# Antibody recognition of a bacterial NIPSNAP family protein

The target was a bacterial NIPSNAP family protein: MIYEMRTYDVKPGLLAAYLKLFNDVGMPERKPYNNLVGFWFTEFGPLNQVIHIWKWDSLDQRTLLRAELMQNPKWTNNFLPLAMPMLNKMTSVILNPAQFSPLQ

Starting antibody Fv (VH and VL, each numbered sequentially): VH: QVQLQESGPGLVAPSQSLSITCTVSGFSLRYRVVNWVRQPPGKGLEWLGMILVFDDTDYNSALKSRLSISKDNSKSQVFLKMNSLHTDDTARYYCARDKKGGLAYWGQGTTVTVSS VL: DIVLTQSPASLSASVGETVTITCRASGNAKNFVAWYQQKQGKSPQLLVYYANKLADGVPSRFSGSGSGTQYSLKINSLQPDDFGSYYCQHDESYTFTFGGGTKLEIK

In silico complex, binder last:
């Protein structure tokens, strides 16, 4: 199992709207993958950030499933056009679990 | 190249259990969801449930208490089990795979008759 | 849950005619509507997804339209192979519901 941690800087004032949009429109289209580990937002330190972690069997699985997601009109027409303007910056890192991690 | 094929028992007695196997090829169950749909004779289509990429399941709420879906990724097989059969469960049973928001690939279906 | 009401329940038409089948949703379906063709004794085949996008390999004489609560499938210049049953389907978070179907018969 590998993990992908995504960190997005949300424009000030849009955090609640972004979370609602992701919940109402984005998450339903991610349902078939059922691979969300957690979705958090910051209250201290860097403000207006969301941090979300997704599990994958491999990078090949990630590549194929994200390509399918990008061909889904509910994602590309109903989610992305509303979500992307709310964001200032997006980062993604791939993580390997340490041997002692409860998530393997 | 994407293919799905159902294999089931044909005739089953009431109160018994139904087991159907969907064998897939041309894609991996590690990357794709499989759905189950049934169609009673002369009637419309009814979605039964699906098995997700990471083995969780989602069921038609009306049938959830009697349904179990599982899979074996290495054998490319998805399994449907339905308990406590009634004659109303007589139908053609399909497995199907979605693409772009529709059920784009269907098996041929297998007919199950529930009768004494 | 969104309930789909198809009309008409049956329809007779001749080869070469143009027909329209409608699907009314009990609430805003957000264009999450698909259309299927099922020939006698065969599996359903996807025709249209996302209200108006043609599935791969579907002839352009099929078209989908609509928004909100009203959706339609149009078949231009009917061919002999087009006779069978047609179903609309709503997809909400990969929970699928089907309309009652429309049987299209040769006149």
């Amino acid at each position: 199992m590998i993990y992908e941690m995504r960190t997005y800087d949300v424009k000030p004032g849009l955090l609640a709207a972004y979370l609602k949009l992701f919940n109402d429109v984005g998450m339903p289209e991610r349902k078939p993958y059922n691979n969300l580990v957690g979705f958090w937002f910051t209250e201290f330190g860097p403000l207006n950030q969301v941090i979300h972690i997704w599990k994958w069997d491999s990078l090949d699985q990630r590549t194929l499933l994200r390509a399918e997601l990008m061909q889904n009109p509910k994602w590309t027409n109903n989610f992305l056009p509303l979500a992307m303007p709310m964001l200032n910056k997006m980062t993604s890192v791939i993580l390997n679990p340490a041997q002692f991690s409860p998530l393997q | 190249q994407v293919q799905l094929q159902e294999s089931g028992p044909g005739l089953v007695a009431p109160s018994q259990s139904l087991s159907i196997t969907c064998t897939v090829s041309g894609f991996s169950l590690r990357y794709r969801v499989v759905n189950w749909v049934r169609q009673p004779p002369g009637k419309g289509l009814e979605w039964l449930g699906m098995i997700l990429v990471f083995d969780d399941t989602d069921y038609n709420s009306a049938l959830k208490s009697r349904l179990s879906i599982s899979k074996d990724n290495s054998k490319s097989q998805v399994f449907l089990k339905m308990n406590s059969l009634h004659t109303d469960d007589t139908a053609r049973y399909y497995c199907a795979r979605d693409k772009k928001g529709g059920l784009a690939y269907w098996g041929q279906g297998t007919t199950v008759t529930v009768s004494s | 849950d969104i309930v789909l009401t198809q009309s008409p329940a049956s329809l007779s038409a001749s080869v070469g005619e143009t027909v329209t089948i409608t699907c009314r949703a009990s609430g805003n379906a957000k264009n999450f509507v698909a259309w299927y063709q099922q020939k006698q004794g065969k599996s359903p085949q996807l025709l249209v997804y996302y209200a108006n996008k043609l599935a791969d390999g579907v002839p352009s004489r099929f078209s989908g339209s609509g928004s909100g609560t009203q959706y339609s499938l149009k078949i231009n210049s009917l061919q002999p192979d087009d006779f069978g049953s047609y179903y609309c389907q709503h997809d909400e978070s990969y929970t699928f519901t089907f309309g009652g179907g429309t049987k299209l018969e040769i006149k």

All structures and binding outcomes here were computed, and none was measured in an assay.

## 1. VH Tyr31→Asp

VH Tyr31, in CDR-H1, lay against Gln61 and Leu64 of a target helix. With this change, predicted affinity rose, and the mutant became the best design so far. Aspartate kept the Leu64 contact and hydrogen-bonded to Gln61, whose amide probably suited a small acceptor better than a ring.

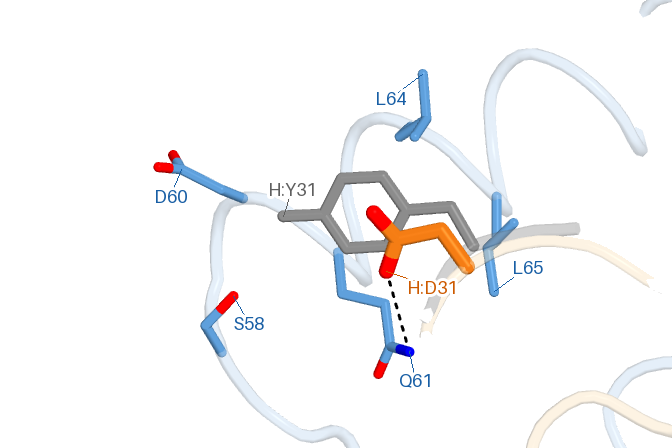
VH Tyr31→Asp near target Gln61 and Leu64, with the old side chain gray, the new one orange and target residues blue. The close-ups each come from a single predicted structure, whose polar contacts are dashed; the text follows the consensus of the predictions, so the two can differ.

## 2. VH Val33→Arg / VL Ser93→Ile

VH Val33 (CDR-H1) rested on target Pro32, and VL Ser93 (CDR-L3) made a backbone hydrogen bond to target Lys31. The mutant was predicted to bind far less readily and was discarded. No reliable binding geometry emerged. Arginine may have been too bulky beside the proline, but isoleucine could equally have been responsible.

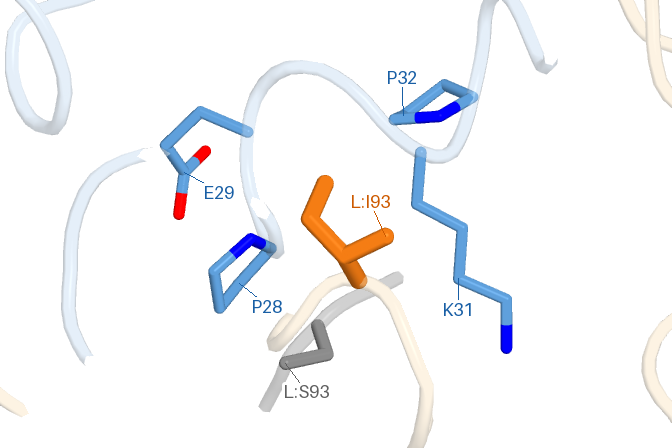
VL Ser93→Ile with target Pro28, Glu29, Lys31 and Pro32.

## 3. VH Leu52→Ala / VL Tyr50→Asn

VH Leu52 (CDR-H2) touched target Pro32 and Asn34. VL Tyr50 (CDR-L2) covered target Pro73, Lys74, Asn77 and Asn78, hydrogen-bonding to the last. Together the changes seemed to hurt modelled binding and were not kept. Alanine still met Pro32, and VH Phe54 gained contacts, but asparagine only grazed Pro73. Losing the ring's broad cover of that helix was the likelier cost.

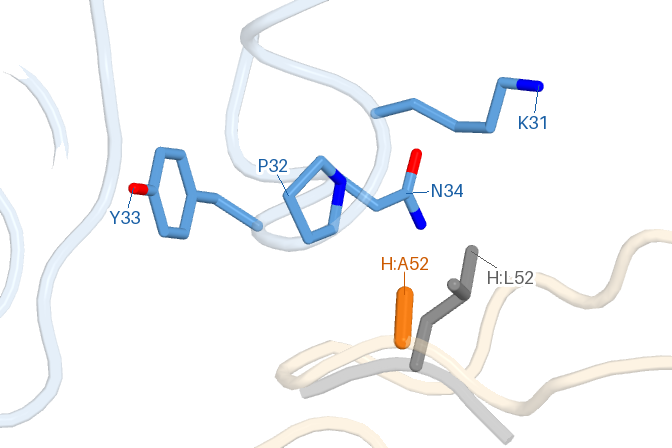
VH Leu52→Ala with target Lys31, Pro32, Tyr33 and Asn34.

## 4. VH Arg30→Ser

VH Arg30 (CDR-H1) formed a salt bridge with target Asp57 and a backbone hydrogen bond to target Gln61. The computed binding outlook was about neutral, and arginine stayed. Serine kept only the backbone bond, suggesting that the salt bridge contributed little.

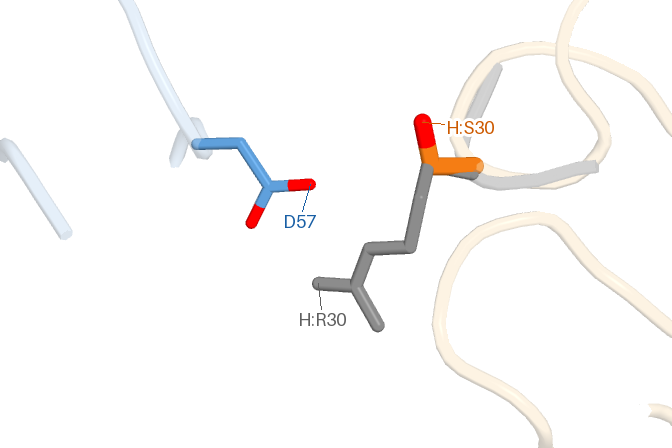
VH Arg30→Ser with target Asp57.

## 5. VH Asp56→Gln / VL Tyr49→Lys / VL Ser93→Ile

VH Asp56 (CDR-H2) hydrogen-bonded to target Asn34, framework VL Tyr49 lay on target Pro73, and VL Ser93 had its backbone bond to target Lys31. This combination sharply reduced predicted affinity and was rejected. The antibody could not be placed with confidence. Isoleucine at VL 93 was again suspect, although lysine also replaced a ring that suited proline.

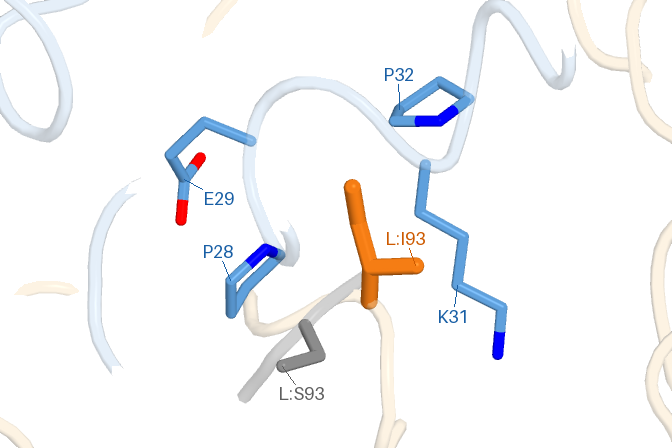
VL Ser93→Ile beside target Pro28, Glu29, Lys31 and Pro32.

## 6. VH Asp31→Val / VH Gly101→Tyr / VL Tyr94→Phe

VH Asp31 engaged target Gln61 and Leu64, VH Gly101 (CDR-H3) skimmed target Lys74, and VL Tyr94 (CDR-L3) contacted target Glu29 and Pro32. The model suggested much looser binding than for the best design so far, which was retained.

The new tyrosine hydrogen-bonded to target Glu29 and Asn72, but valine lost the Gln61 bond and phenylalanine traded Glu29 for Lys31. The added bonds apparently did not offset the rest, though no single change could be blamed.

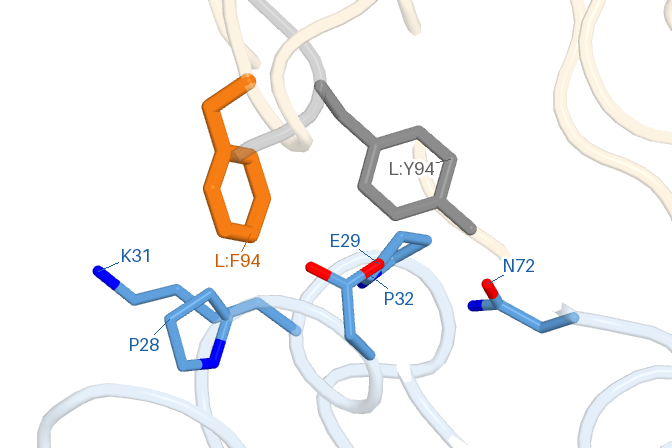
VL Tyr94→Phe with target Pro28, Glu29, Lys31, Pro32 and Asn72.

## 7. VH Asp58→Pro

VH Asp58 (CDR-H2) formed a salt bridge with target Lys31. Predicted affinity fell with this change, so aspartate remained. Proline made no lasting contact, VH Met50 left Lys31, and VH Asp56 lost its bond to target Asn34. The missing charge probably mattered, and proline may also have disturbed the backbone.

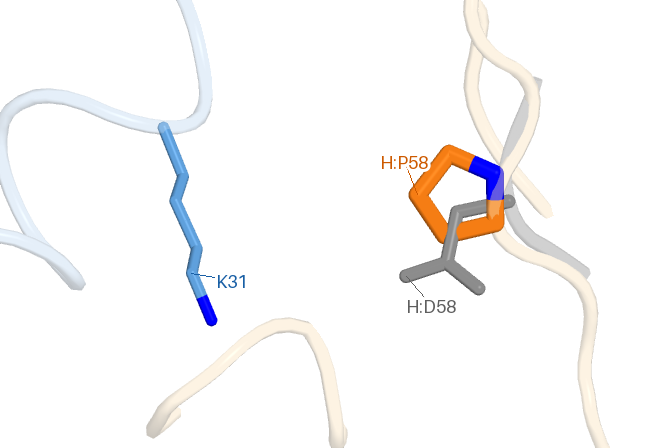
VH Asp58→Pro with target Lys31.

## 8. VH Asp58→Asn / VL Tyr49→Phe

These changes replaced the acid paired with target Lys31 and the tyrosine on target Pro73. The mutant was expected to bind much less readily and was set aside. Asparagine scarcely reached Lys31, and phenylalanine no longer held Pro73. Since asparagine resembles aspartate in shape, the result again pointed to charge, though the missing tyrosine hydroxyl may have contributed.

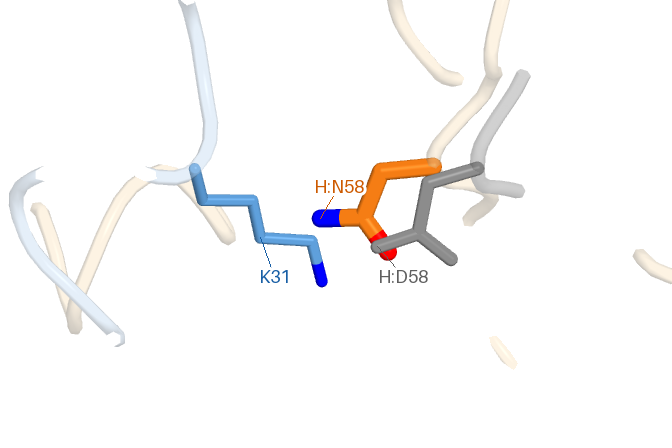
VH Asp58→Asn with target Lys31.

## 9. VH Arg30→Leu / VL Lys53→Asn

VH Arg30 engaged target Asp57 and Gln61, while VL Lys53 (CDR-L2) leaned on target Pro73. The pair appeared to weaken modelled binding and was dropped. Leucine preserved the backbone bond to Gln61, whereas asparagine only brushed Pro73. Because serine had been tolerated at VH 30, the shortened VL side chain was a plausible cause, although leucine beside an acid could also have been unfavorable.

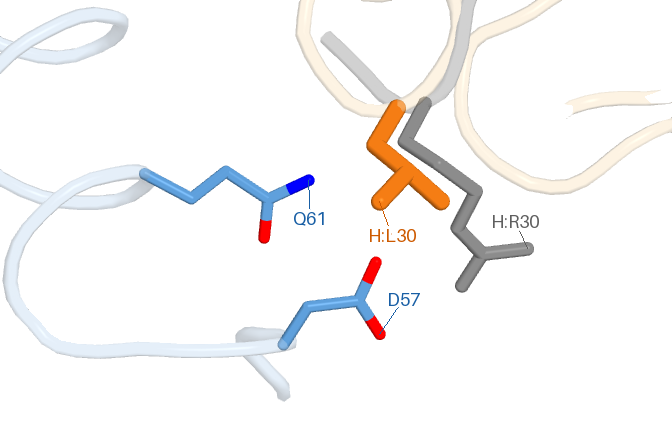
VH Arg30→Leu with target Asp57 and Gln61.

## 10. VH Arg30→His

This change again removed the arginine paired with target Asp57. The predicted effect on binding was roughly neutral, and the best design so far stood. Histidine touched and hydrogen-bonded to Asp57 and kept the backbone bond to target Gln61. Polar side chains seemed largely interchangeable here.

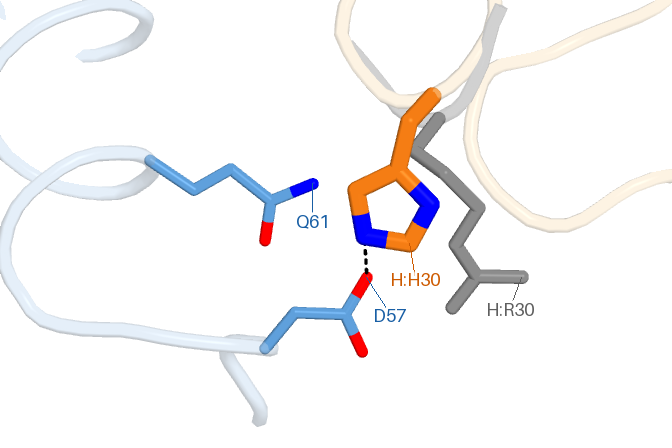
VH Arg30→His with target Asp57 and Gln61.

## 11. VH Val53→Phe / VH Asp58→Glu / VL Tyr94→Met

VH Val53 (CDR-H2) touched target Tyr33 and shared a main-chain hydrogen bond with target Pro32. VH Asp58 paired with target Lys31, and VL Tyr94 contacted target Glu29 and Pro32. The mutant was computed to be strongly affinity-reducing and went no further. No dependable complex was obtained. All three changes bordered the same target segment, which may not have accommodated their altered shapes.

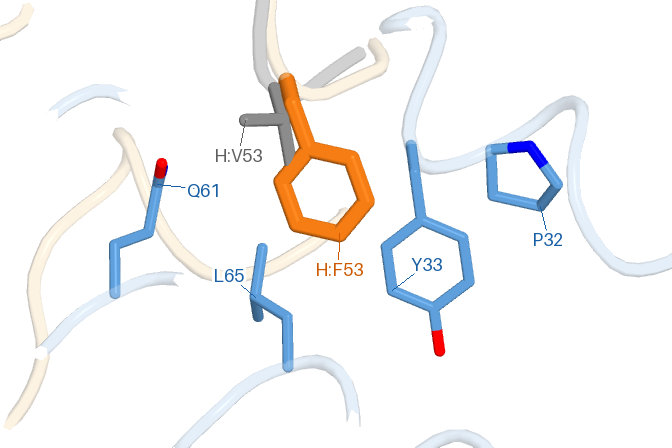
VH Val53→Phe with target Pro32, Tyr33, Gln61 and Leu65.

## 12. VH Val33→Ala / VL Phe32→Tyr

VH Val33 sat on target Pro32, and VL Phe32 (CDR-L1) on target Lys74 and Asn78. The modelled complex indicated tighter binding, making this mutant the best design so far. Both new residues kept those partners, while VH Met50 lost touch with target Lys31. The contacts did not explain the gain, and neither change was tested alone.

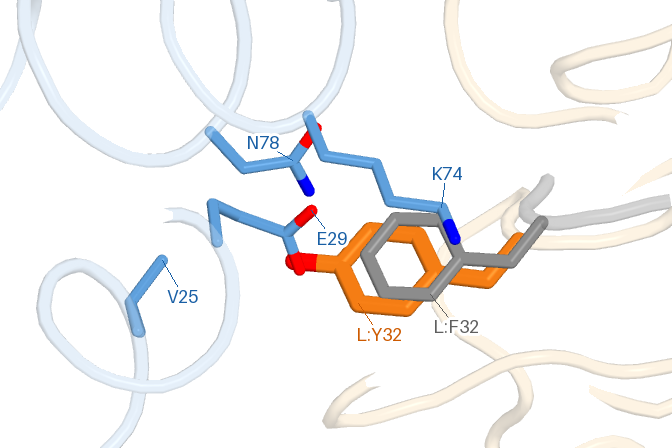
VL Phe32→Tyr with target Val25, Glu29, Lys74 and Asn78.

## 13. VH Leu52→Ala / VH Asp98→Asn / VL Ser93→Asn

VH Leu52 touched target Pro32 and Asn34, VH Asp98 (CDR-H3) had no persistent partner, and VL Ser93 made its backbone bond to target Lys31. With these changes, predicted affinity increased, and all three were carried forward.

VL Asn93 gave up that bond and, along with VL Tyr94, met target Pro28. VH Asn98 grazed target Glu68, perhaps easing repulsion between acids. VH Ala52 kept Pro32, and VH Asp56 lost its bond to Asn34. As in mutant 3, VH Phe54 gained a main-chain bond to target Tyr33 and contact with Gln61, suggesting that alanine let the loop settle closer. Credit could not be divided among the changes.

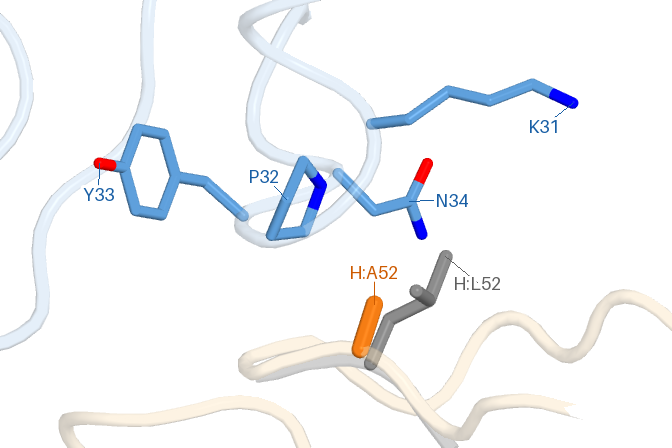
VH Leu52→Ala beside target Lys31, Pro32, Tyr33 and Asn34.

## 14. VH Ser28→Pro

VH Ser28 (CDR-H1) had no regular contact with the target. The mutant was predicted to bind about as before and was not adopted. Proline also stayed clear. Nearby, VH Asp31 regained a bond to target Gln61 that had lapsed, while VH Arg32 lost packing against target Glu68, shifts that may have cancelled.

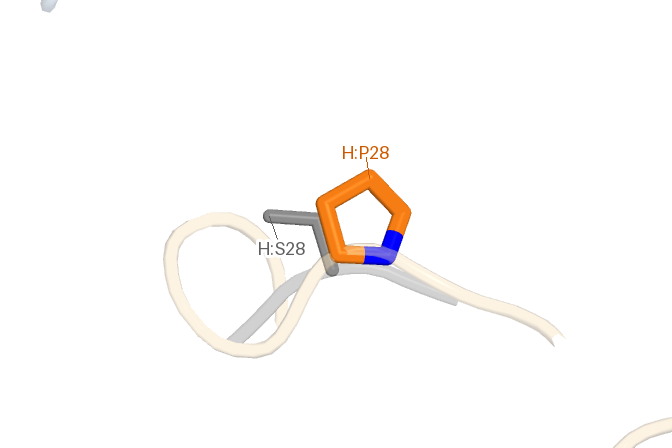
VH Ser28→Pro, with no target residue close enough to draw.

## 15. VL Thr95→Ile

VL Thr95 (CDR-L3) likewise lacked a steady target partner. The change seemed about neutral for computed binding, and threonine was kept. Isoleucine formed no lasting contact either, probably because the position lay outside the interface.

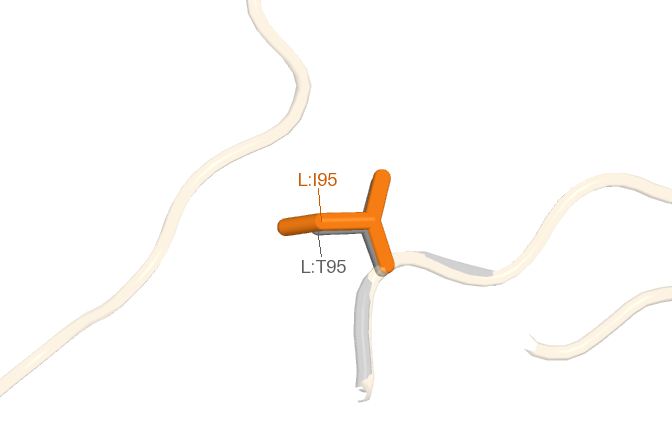
VL Thr95→Ile, with no target residue near enough to show.

## The resulting design

Mutant 13 was the best overall, with a confidently modelled interface and far better predicted binding than the start. It carried VH Tyr31→Asp / Val33→Ala / Leu52→Ala / Asp98→Asn and VL Phe32→Tyr / Ser93→Asn.

Its sequence was: VH: QVQLQESGPGLVAPSQSLSITCTVSGFSLRDRAVNWVRQPPGKGLEWLGMIAVFDDTDYNSALKSRLSISKDNSKSQVFLKMNSLHTDDTARYYCARNKKGGLAYWGQGTTVTVSS VL: DIVLTQSPASLSASVGETVTITCRASGNAKNYVAWYQQKQGKSPQLLVYYANKLADGVPSRFSGSGSGTQYSLKINSLQPDDFGSYYCQHDENYTFTFGGGTKLEIK

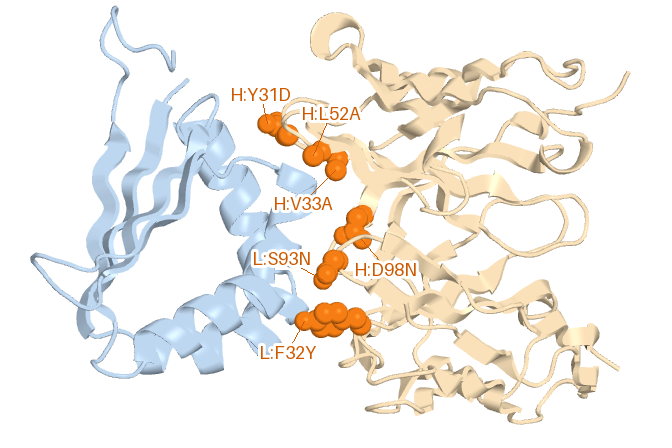
The final complex, with the target pale blue, the binder pale orange and side chains that differ from the start as orange spheres.

## What the target asks of a binder

Around target Pro32, the predictions favored small residues at VH 33 and 52, main-chain bonds from VH Val53 and Phe54, and aspartate at VH 58 for target Lys31. The VH Phe54 ring spread across target Met1, Asn34, Asn35 and Lys55 to Asp57. Along the target helix bearing Gln61, Leu64 and Glu68, the preferred design offered aspartate at VH 31 and a salt bridge from VH Arg32.

Over target Pro73 to Asn78, the predictions favored tyrosines at VL 32, 49 and 50, the long VL Lys53, and VL Asp91 opposite target Lys74. VL Tyr94 linked this patch to target Glu29 and Pro32 through packing and hydrogen bonds.

VH 30 tolerated other polar residues, and changes at VH 28 and VL 95 mattered little. The predictions argued against replacing VH Asp58. Less certainly, since these changes came in combinations, they disfavored bulk at VH 33 or 53, isoleucine at VL 93, and loss of the tyrosines at VL 49, 50 or 94.